Designing an antibody Fv against a polymerase beta nucleotidyltransferase domain

The binder covers a largely helical surface of its target, along with a short strand and neighboring loops, where nonpolar side chains lie among charged ones. The target comes from a polymerase beta nucleotidyltransferase domain-containing protein of a Spirochaetota bacterium. All structures and binding effects here are computed predictions, and none is an experimental measurement.

Target sequence: MKGINDRLQVIKKALENEPLIELALVYGSTARGDYRPDSDADIAVAGKKKFSISTLADIAVRIEKQTGITIDIIDLYSSEGLILYESICGIPLVDNPPLRTEFTIKALGFKEDFLPQLNALKLERARRFSSGY

Starting Fv: VH: DVQLQESGPSLVKPSQTLSLTCSVTGDSFRIGTWSWIRKFPGNRLEYMGYVHSVGFTQYNPSLKSRISITRDTSKNQYYLDLNSVTTEDTATYYCANQFFDYWGQGTLVTVSA VL: DIVLTQSPATLSVTPGNSVSLSCRASQSVRKFLHWYQQKSHESPRLLIKAASILNSGIPSRFSGSGSGTDFTLSINSVETEDFGMYFCQQLSSYPYTFGGGTKLEIK

Backbone model:
Amino acid sequence: MKGINDRLQVIKKALENEPLIELALVYGSTARGDYRPDSDADIAVAGKKKFSISTLADIAVRIEKQTGITIDIIDLYSSEGLILYESICGIPLVDNPPLRTEFTIKALGFKEDFLPQLNALKLERARRFSSGY
Amino acid sequence: DVQLQESGPSLVKPSQTLSLTCSVTGDSFRIGTWSWIRKFPGNRLEYMGYVHSVGFTQYNPSLKSRISITRDTSKNQYYLDLNSVTTEDTATYYCANQFFDYWGQGTLVTVSA
Amino acid sequence: DIVLTQSPATLSVTPGNSVSLSCRASQSVRKFLHWYQQKSHESPRLLIKAASILNSGIPSRFSGSGSGTDFTLSINSVETEDFGMYFCQQLSSYPYTFGGGTKLEIK
């Protein structure tokens, strides 16, 4: 895995130790590379089926203990909208191509319906900000 | 409105490195994976691999010893390097986004002595 | 690697008639198959996602069906702008692979 930093390597090793995880992505500021050293790491996971809230929390605690990094964890099966889009566009630290394709296709509905409008709004805000407005 | 555009030399000599740039405009999110695909004479398409905007890569195993895909997120540019080319690497090269709904126009690269 | 076999290699049709293009996978890809159109000197254009979902901006005369190993792209009442190459792509297994294409040409 080329181009991954030490923070991501530590998280990857912790995720690989979780036998129930079949797909795991890092998203948010960590995936964009604009995080602070003590920032949360946003993790999206999927197993064979949706995790219970308690199972998901136990996974997050174990990863936090192994890494020293605060983990914000979500289940891909429970995700939709912008969160799903951002999650699936993250870094696949534990990859499972069929599962990743499944959630990518699910995210396409949001992408087609809403993302062009959101992208246009972000570009318009950037133009206003750069012009000293 | 996301747009992708390939650029680079149209002629490369055997044994040299083929180097191409994919420039992305109109994408304010700047996340996800960006793929390279090539189309050989005779219309055969081959998926070459991707780079994530943070630098994580995955390559087609058939190319893994020769291929390098990199990026410069400040320029929103993605780069293909293919080492030790032969005439069999003559193809039109495309970049595409993670969802394959945006493709560049393609750039023909001929490998010839 | 998963092999996608497209048939026929060339399909001649009079505008106004309907056609069907076939893509067969060497093993199940479930529904993870895209269809593309590519006209001369243009980039591939995504038509159908996940076997049957029409991509945004694609005319409703295009449709897709199938799952597993057998997939069909249908064009109801072919228009002159529909002539060109058609490719399928599987996204079930890495590396992603493409079919050899079907050329749709005027009869």

The prefixes H: and L: mark the binder's heavy and light chains, and residues without a prefix belong to the target. Numbering runs sequentially along each chain and follows no antibody scheme. Each design is built on and compared with the template, the best design so far, which at first is the starting Fv.

We begin in CDR-H2 with H:H52M and H:F56L. H:His52 hydrogen-bonds to the backbone of Cys89 and Gly90 and touches Ile91, while H:Phe56 rests against Met1, Ile91 and Pro92. Given these edits, the binder is predicted to bind far worse. No reliable bound structure emerges. Methionine cannot reproduce histidine's hydrogen bonds and leucine offers less surface than phenylalanine, so either could be responsible.

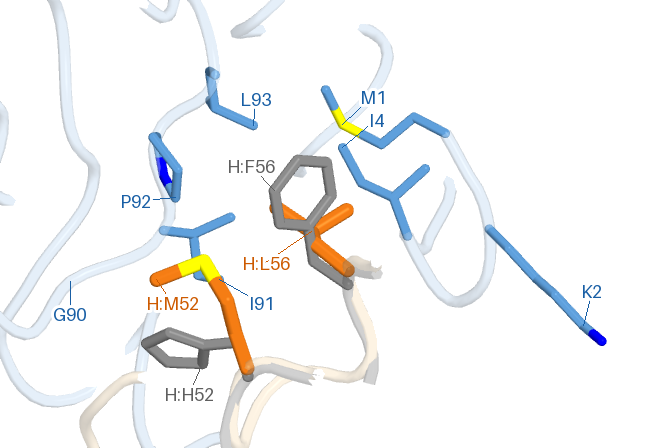
H:H52M and H:F56L near Gly90, Ile91 and Pro92, with the variant laid onto the template's pose and old side chains gray, new ones orange and target residues blue. In every panel, a dashed line is a polar contact in that particular model; the text follows the consensus of the predictions, so the two can differ.

The next design pairs H:H52F with H:F99L. H:His52 makes the backbone bonds just described, and H:Phe99, in CDR-H3, sits among Tyr85, Cys89, Thr104, Leu108 and Lys111. Predicted affinity falls steeply. Again the binding mode is uncertain. Phenylalanine keeps a ring at H:52 but lacks its polar nitrogens, and leucine may underfill the space at H:99; the two effects cannot be separated.

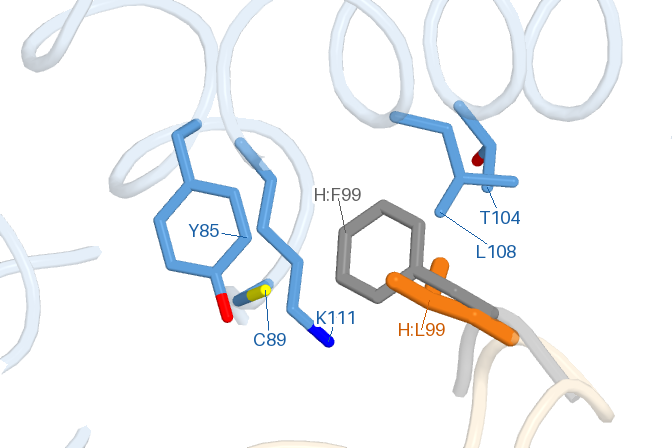
H:F99L with Tyr85, Cys89, Thr104, Leu108 and Lys111.

On the light chain come L:S56V and L:L91F. L:Ser56 grazes Glu112, and L:Leu91 hydrogen-bonds to Thr101 through its backbone. Carrying both edits, the binder is predicted to be severely impaired relative to the template. It cannot be placed on the target with confidence. A backbone bond need not depend on the side chain, so the contacts offer little explanation, though a bulkier ring might displace CDR-L3.

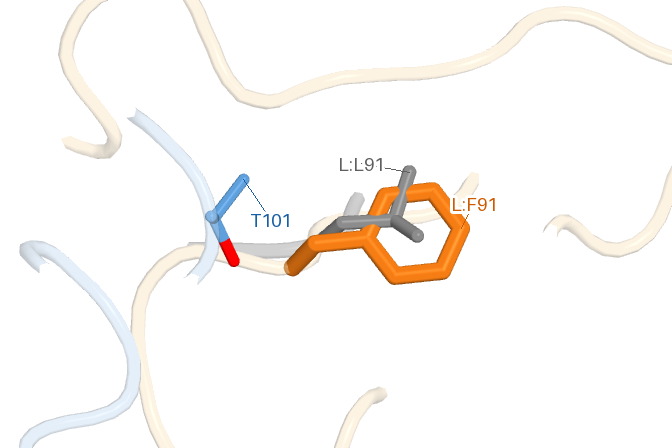
L:L91F beside Thr101.

H:D27R changes a CDR-H1 aspartate that only brushes Asn119. Swapping in arginine is expected to leave a much weaker binder. No dependable pose is found. The edit reverses a charge and lengthens the side chain, but so slight an original contact does not account for the result.

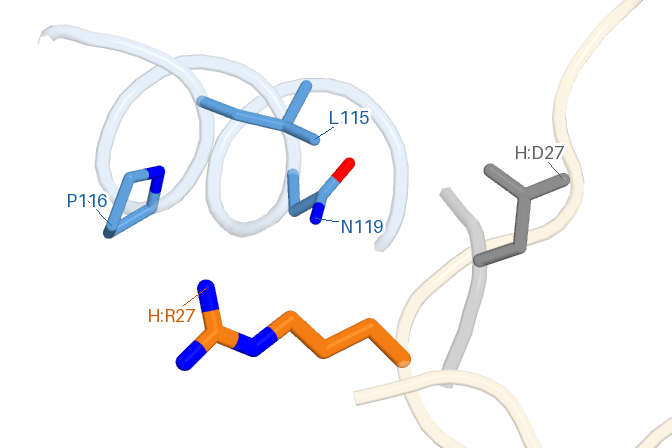
H:D27R near Leu115, Pro116 and Asn119.

H:F56W enlarges the ring that lies against Met1, Ile91 and Pro92. Modelled binding by this variant far surpasses that of the template. The tryptophan keeps Ile91 and trades the other partners for Leu8, Lys12 and Leu93. Its broad indole probably bridges the strand and the nearby helix, covering leucines and the hydrocarbon part of a lysine. This design becomes the template.

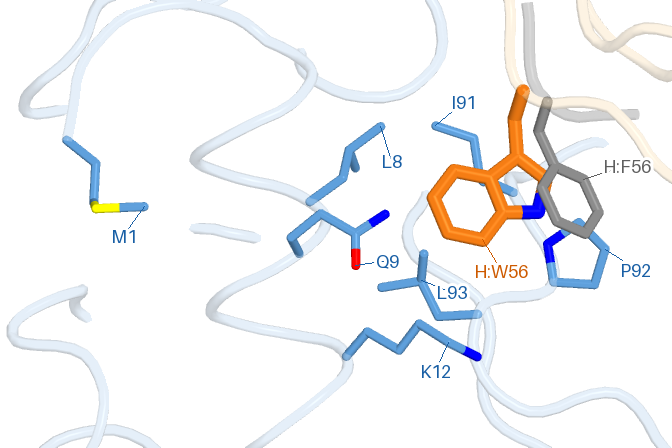
H:F56W with Met1, Leu8, Lys12, Ile91, Pro92 and Leu93.

Now take L:F32V with L:I53Y. L:Phe32 lies over Pro98, Thr101, Glu102 and Ile105, and L:Ile53 just reaches Ile105. With these edits, the binder is expected to bind about as well as before. The valine retains only Pro98 and Thr101, while the tyrosine settles against Ile105. The salt bridges from H:Asp101 to Lys111 and from L:Arg30 to Glu102 disappear, but nonpolar contacts form elsewhere. Gains may offset losses, and the template is kept.

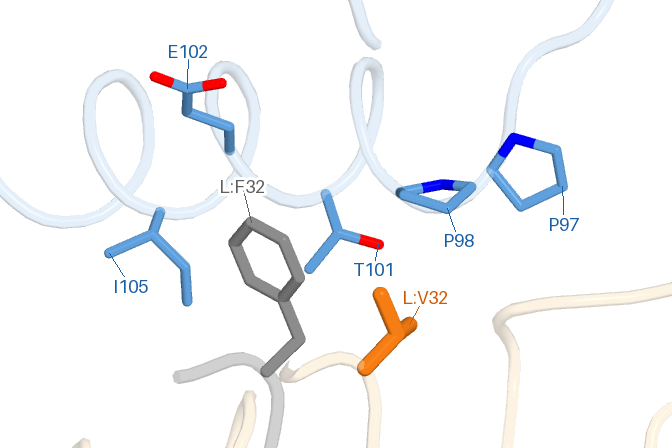
L:F32V with Pro98, Thr101, Glu102 and Ile105.

H:G32L and H:H52Y alter neighbors at the interface. H:Gly32 forms a backbone-to-backbone hydrogen bond with Cys89, while H:His52 bonds to the Cys89 and Gly90 backbone and touches Ala31 and Ile91. Predicted affinity is badly compromised. The leucine meets Ala31 and the tyrosine meets Ile91 and Pro92, but those hydrogen bonds are gone, as are the contacts of H:Ile31 with Arg32 and Cys89. Added bulk at either position plausibly holds the loops away from the target backbone.

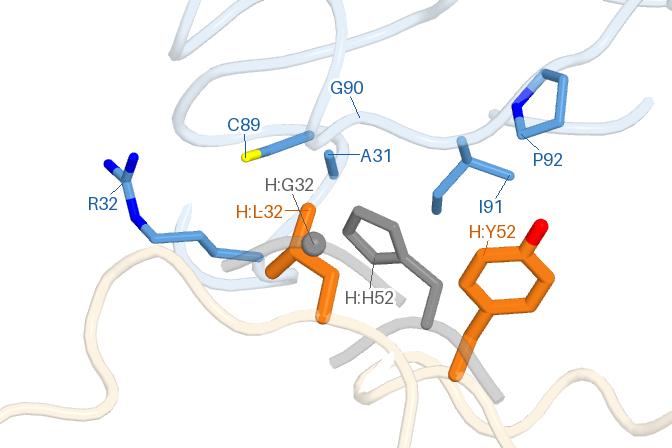
H:H52Y and H:G32L with Ala31, Arg32, Cys89, Gly90, Ile91 and Pro92.

H:F29L and H:I31V both shrink CDR-H1 side chains. H:Phe29 contacts Leu115, Leu118, Asn119 and Lys122, and H:Ile31 contacts Arg32 and Cys89. Carrying the pair, the binder is essentially unchanged in predicted binding. The leucine finds no stable partner and the valine keeps only Cys89, while H:Ser53 gains a hydrogen bond to the Ala31 backbone. Either the lost contacts contribute little or such rearrangements compensate. Neither edit is carried forward.

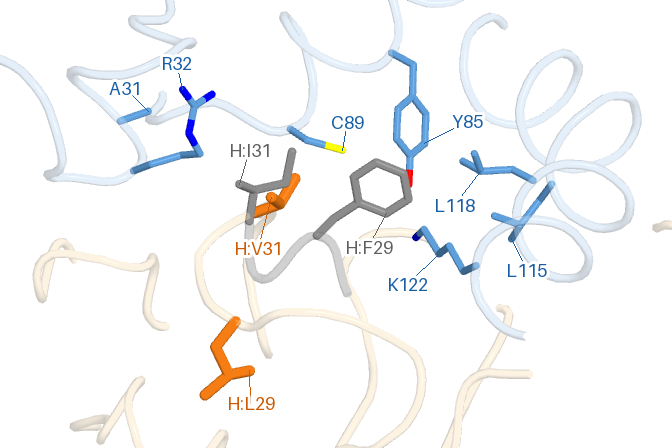
H:I31V and H:F29L with Arg32, Cys89, Leu115, Leu118 and Lys122.

Consider next H:I31P with H:Q98L. H:Ile31 touches Arg32 and Cys89, and H:Gln98 lies against Cys89 while hydrogen-bonding to the Ile88 backbone. Swapping in both is expected to give a stronger binder. The proline keeps Arg32, the leucine nestles against Ile88 and Cys89, and H:Phe99 now reaches Ala107. The hydrogen bonds from H:Gln98 to Ile88, H:Gly32 to Cys89 and H:His52 to Gly90 are lost, so these appear dispensable. Leucine may suit this nonpolar spot and proline may stiffen its loop, although neither can be credited alone. Both enter the template.

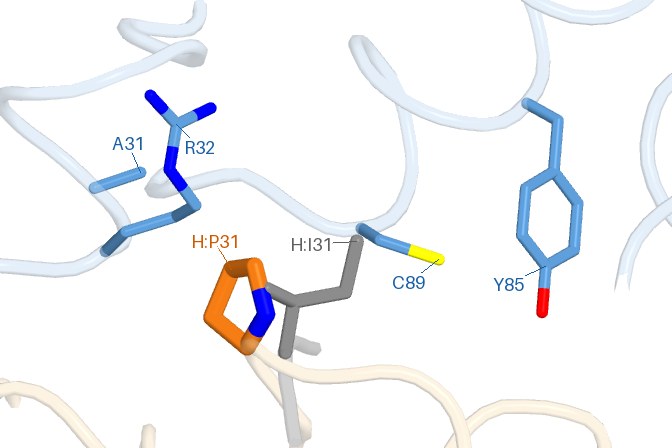
H:I31P with Ala31, Arg32, Tyr85 and Cys89.

H:R30V and L:N55H edit both chains at once. H:Arg30 has no lasting contact with the target, and L:Asn55 skims Glu112. Computed binding by the variant exceeds that of the template. The valine fits against Tyr85, Glu86 and Cys89, and the histidine touches and hydrogen-bonds to Glu112. The L:Ser56 backbone also bonds to Glu112, and H:Phe99 adds Ile88. The gain could come from nonpolar burial, from better pairing of the glutamate, or from both. This is the new template.

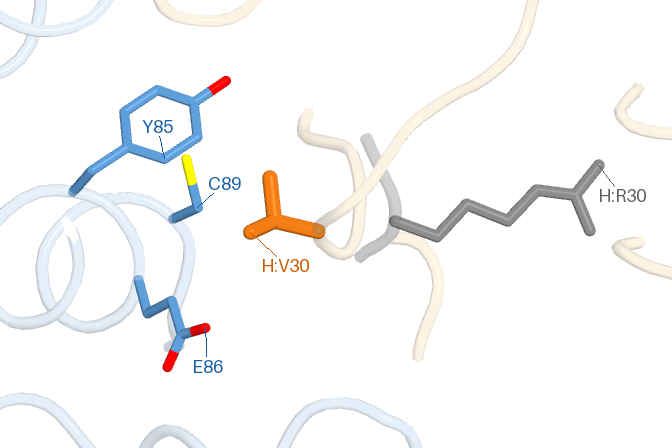
H:R30V with Tyr85, Glu86 and Cys89.

H:V30D is combined with L:Y96F. H:Val30 occupies the patch at Tyr85, Glu86 and Cys89, while L:Tyr96 makes only glancing contact with Arg100. Given these edits, the binder is predicted to bind worse. The aspartate leaves the patch for a salt bridge with Lys111, H:Phe29 moves against Tyr85, and L:Phe96 has no consistent partner. An exposed salt bridge may not repay the valine's lost contacts, though the missing tyrosine hydroxyl could also matter. The template stands.

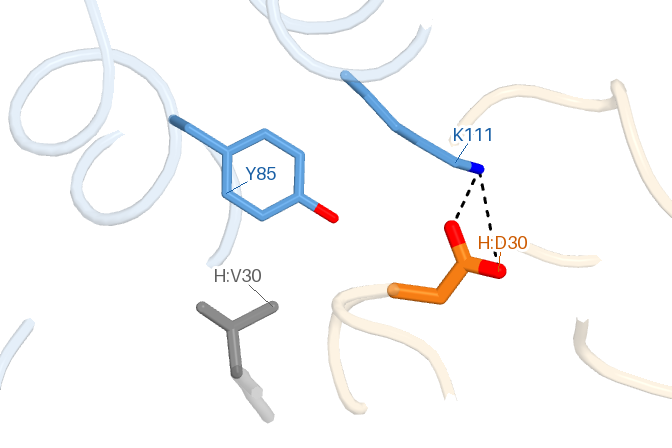
H:V30D with Tyr85 and Lys111, the old binder laid onto the new pose.

Another design joins H:W56I and H:F99W. H:Trp56 spans Leu8, Lys12, Ile91 and Leu93, and H:Phe99 is surrounded by Tyr85, Ile88, Cys89, Thr104, Ala107, Leu108 and Lys111. Predicted affinity drops sharply. No trustworthy complex results. Isoleucine is probably too small to bridge helix and strand, and tryptophan may be too large for the enclosed site; either could suffice.

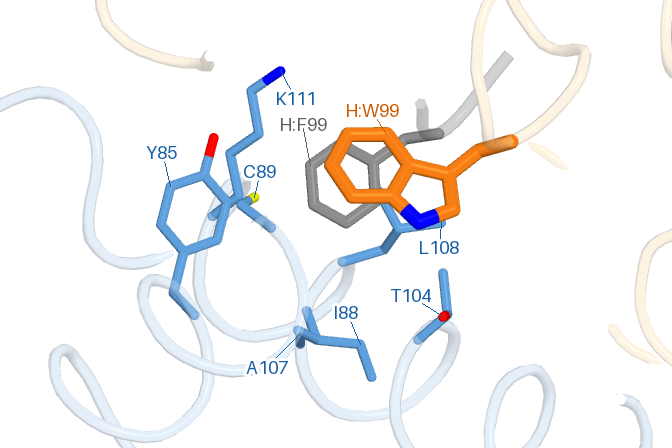
H:F99W with Tyr85, Ile88, Cys89, Thr104, Ala107, Leu108 and Lys111.

H:F99V, by itself, replaces the ring in that same pocket between the Tyr85 and Leu108 helices. Carrying it, the binder is greatly impaired in modelled binding. The valine reaches only Thr104 and Leu108, and the bond from L:Ser56 to Glu112 also vanishes. This isolated edit suggests that the pocket needs filling, which fits the earlier leucine design too. The template is retained.

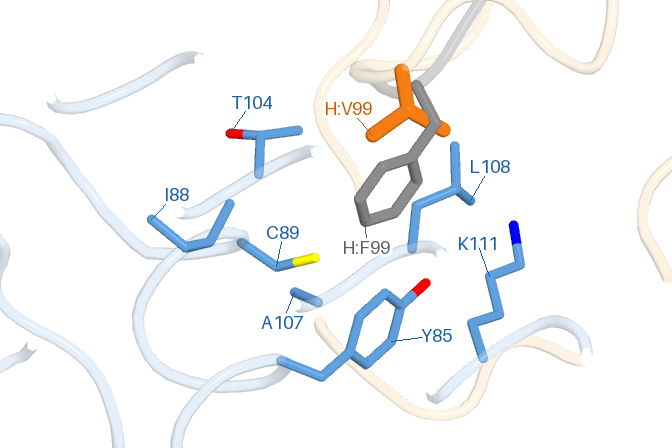
H:F99V with Tyr85, Ile88, Cys89, Thr104, Ala107, Leu108 and Lys111.

L:F32L replaces the ring that covers Pro98, Thr101, Glu102 and Ile105. Swapping in leucine is expected to leave a roughly equal binder. It keeps all those partners except Ile105, and H:Phe99 loses touch with Ile88. Taken with the earlier valine design, this suggests that the site does not require an aromatic ring. The edit is not adopted.

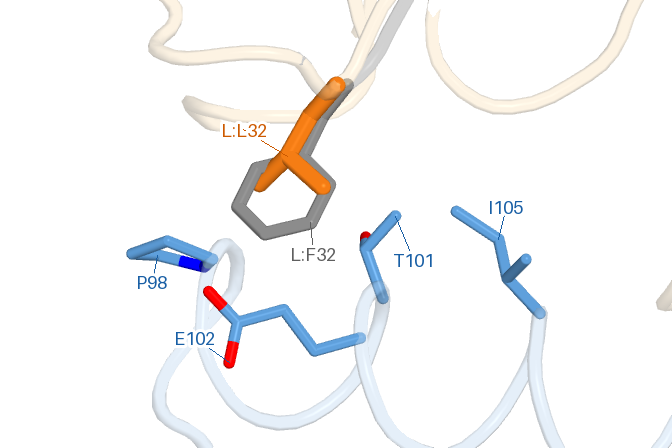
L:F32L with Pro98, Thr101, Glu102 and Ile105.

The best design overall carries H:R30V, H:I31P, H:F56W, H:Q98L and L:N55H. It has a confidently modelled interface and is predicted to bind far better than the starting Fv.

Final Fv: VH: DVQLQESGPSLVKPSQTLSLTCSVTGDSFVPGTWSWIRKFPGNRLEYMGYVHSVGWTQYNPSLKSRISITRDTSKNQYYLDLNSVTTEDTATYYCANLFFDYWGQGTLVTVSA VL: DIVLTQSPATLSVTPGNSVSLSCRASQSVRKFLHWYQQKSHESPRLLIKAASILHSGIPSRFSGSGSGTDFTLSINSVETEDFGMYFCQQLSSYPYTFGGGTKLEIK

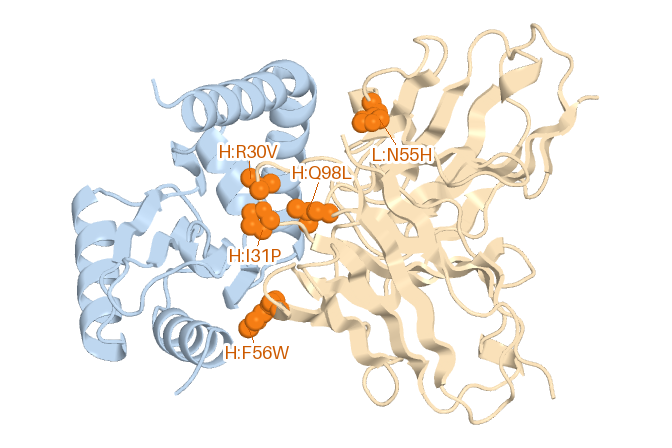
The whole final complex, with the target pale blue, the binder pale orange and side chains that differ from the start as orange spheres.

For this target, the predictions most clearly favor tryptophan at H:56, across Leu8, Lys12, Ile91 and Leu93, and phenylalanine at H:99, in the pocket between helices. With evidence only from paired edits, they also favor compact nonpolar residues around Cys89 and Arg32 (H:Val30, H:Pro31 and H:Leu98), H:His52 bonding to the Cys89 backbone, and a hydrogen-bonding histidine at L:55 facing Glu112. Salt bridges from H:Asp101 to Lys111 and L:Lys49 to Glu112 flank this core, while L:32 tolerates a smaller nonpolar side chain.

The predictions argue against valine at H:99 and arginine at H:27. Less certainly, because other edits accompany them, they disfavor replacing H:His52, shrinking H:56, enlarging H:32, H:99 or L:91, and placing aspartate at H:30. Broadly, they favor nonpolar side chains sized to their sites, with polar partners for the charged rim.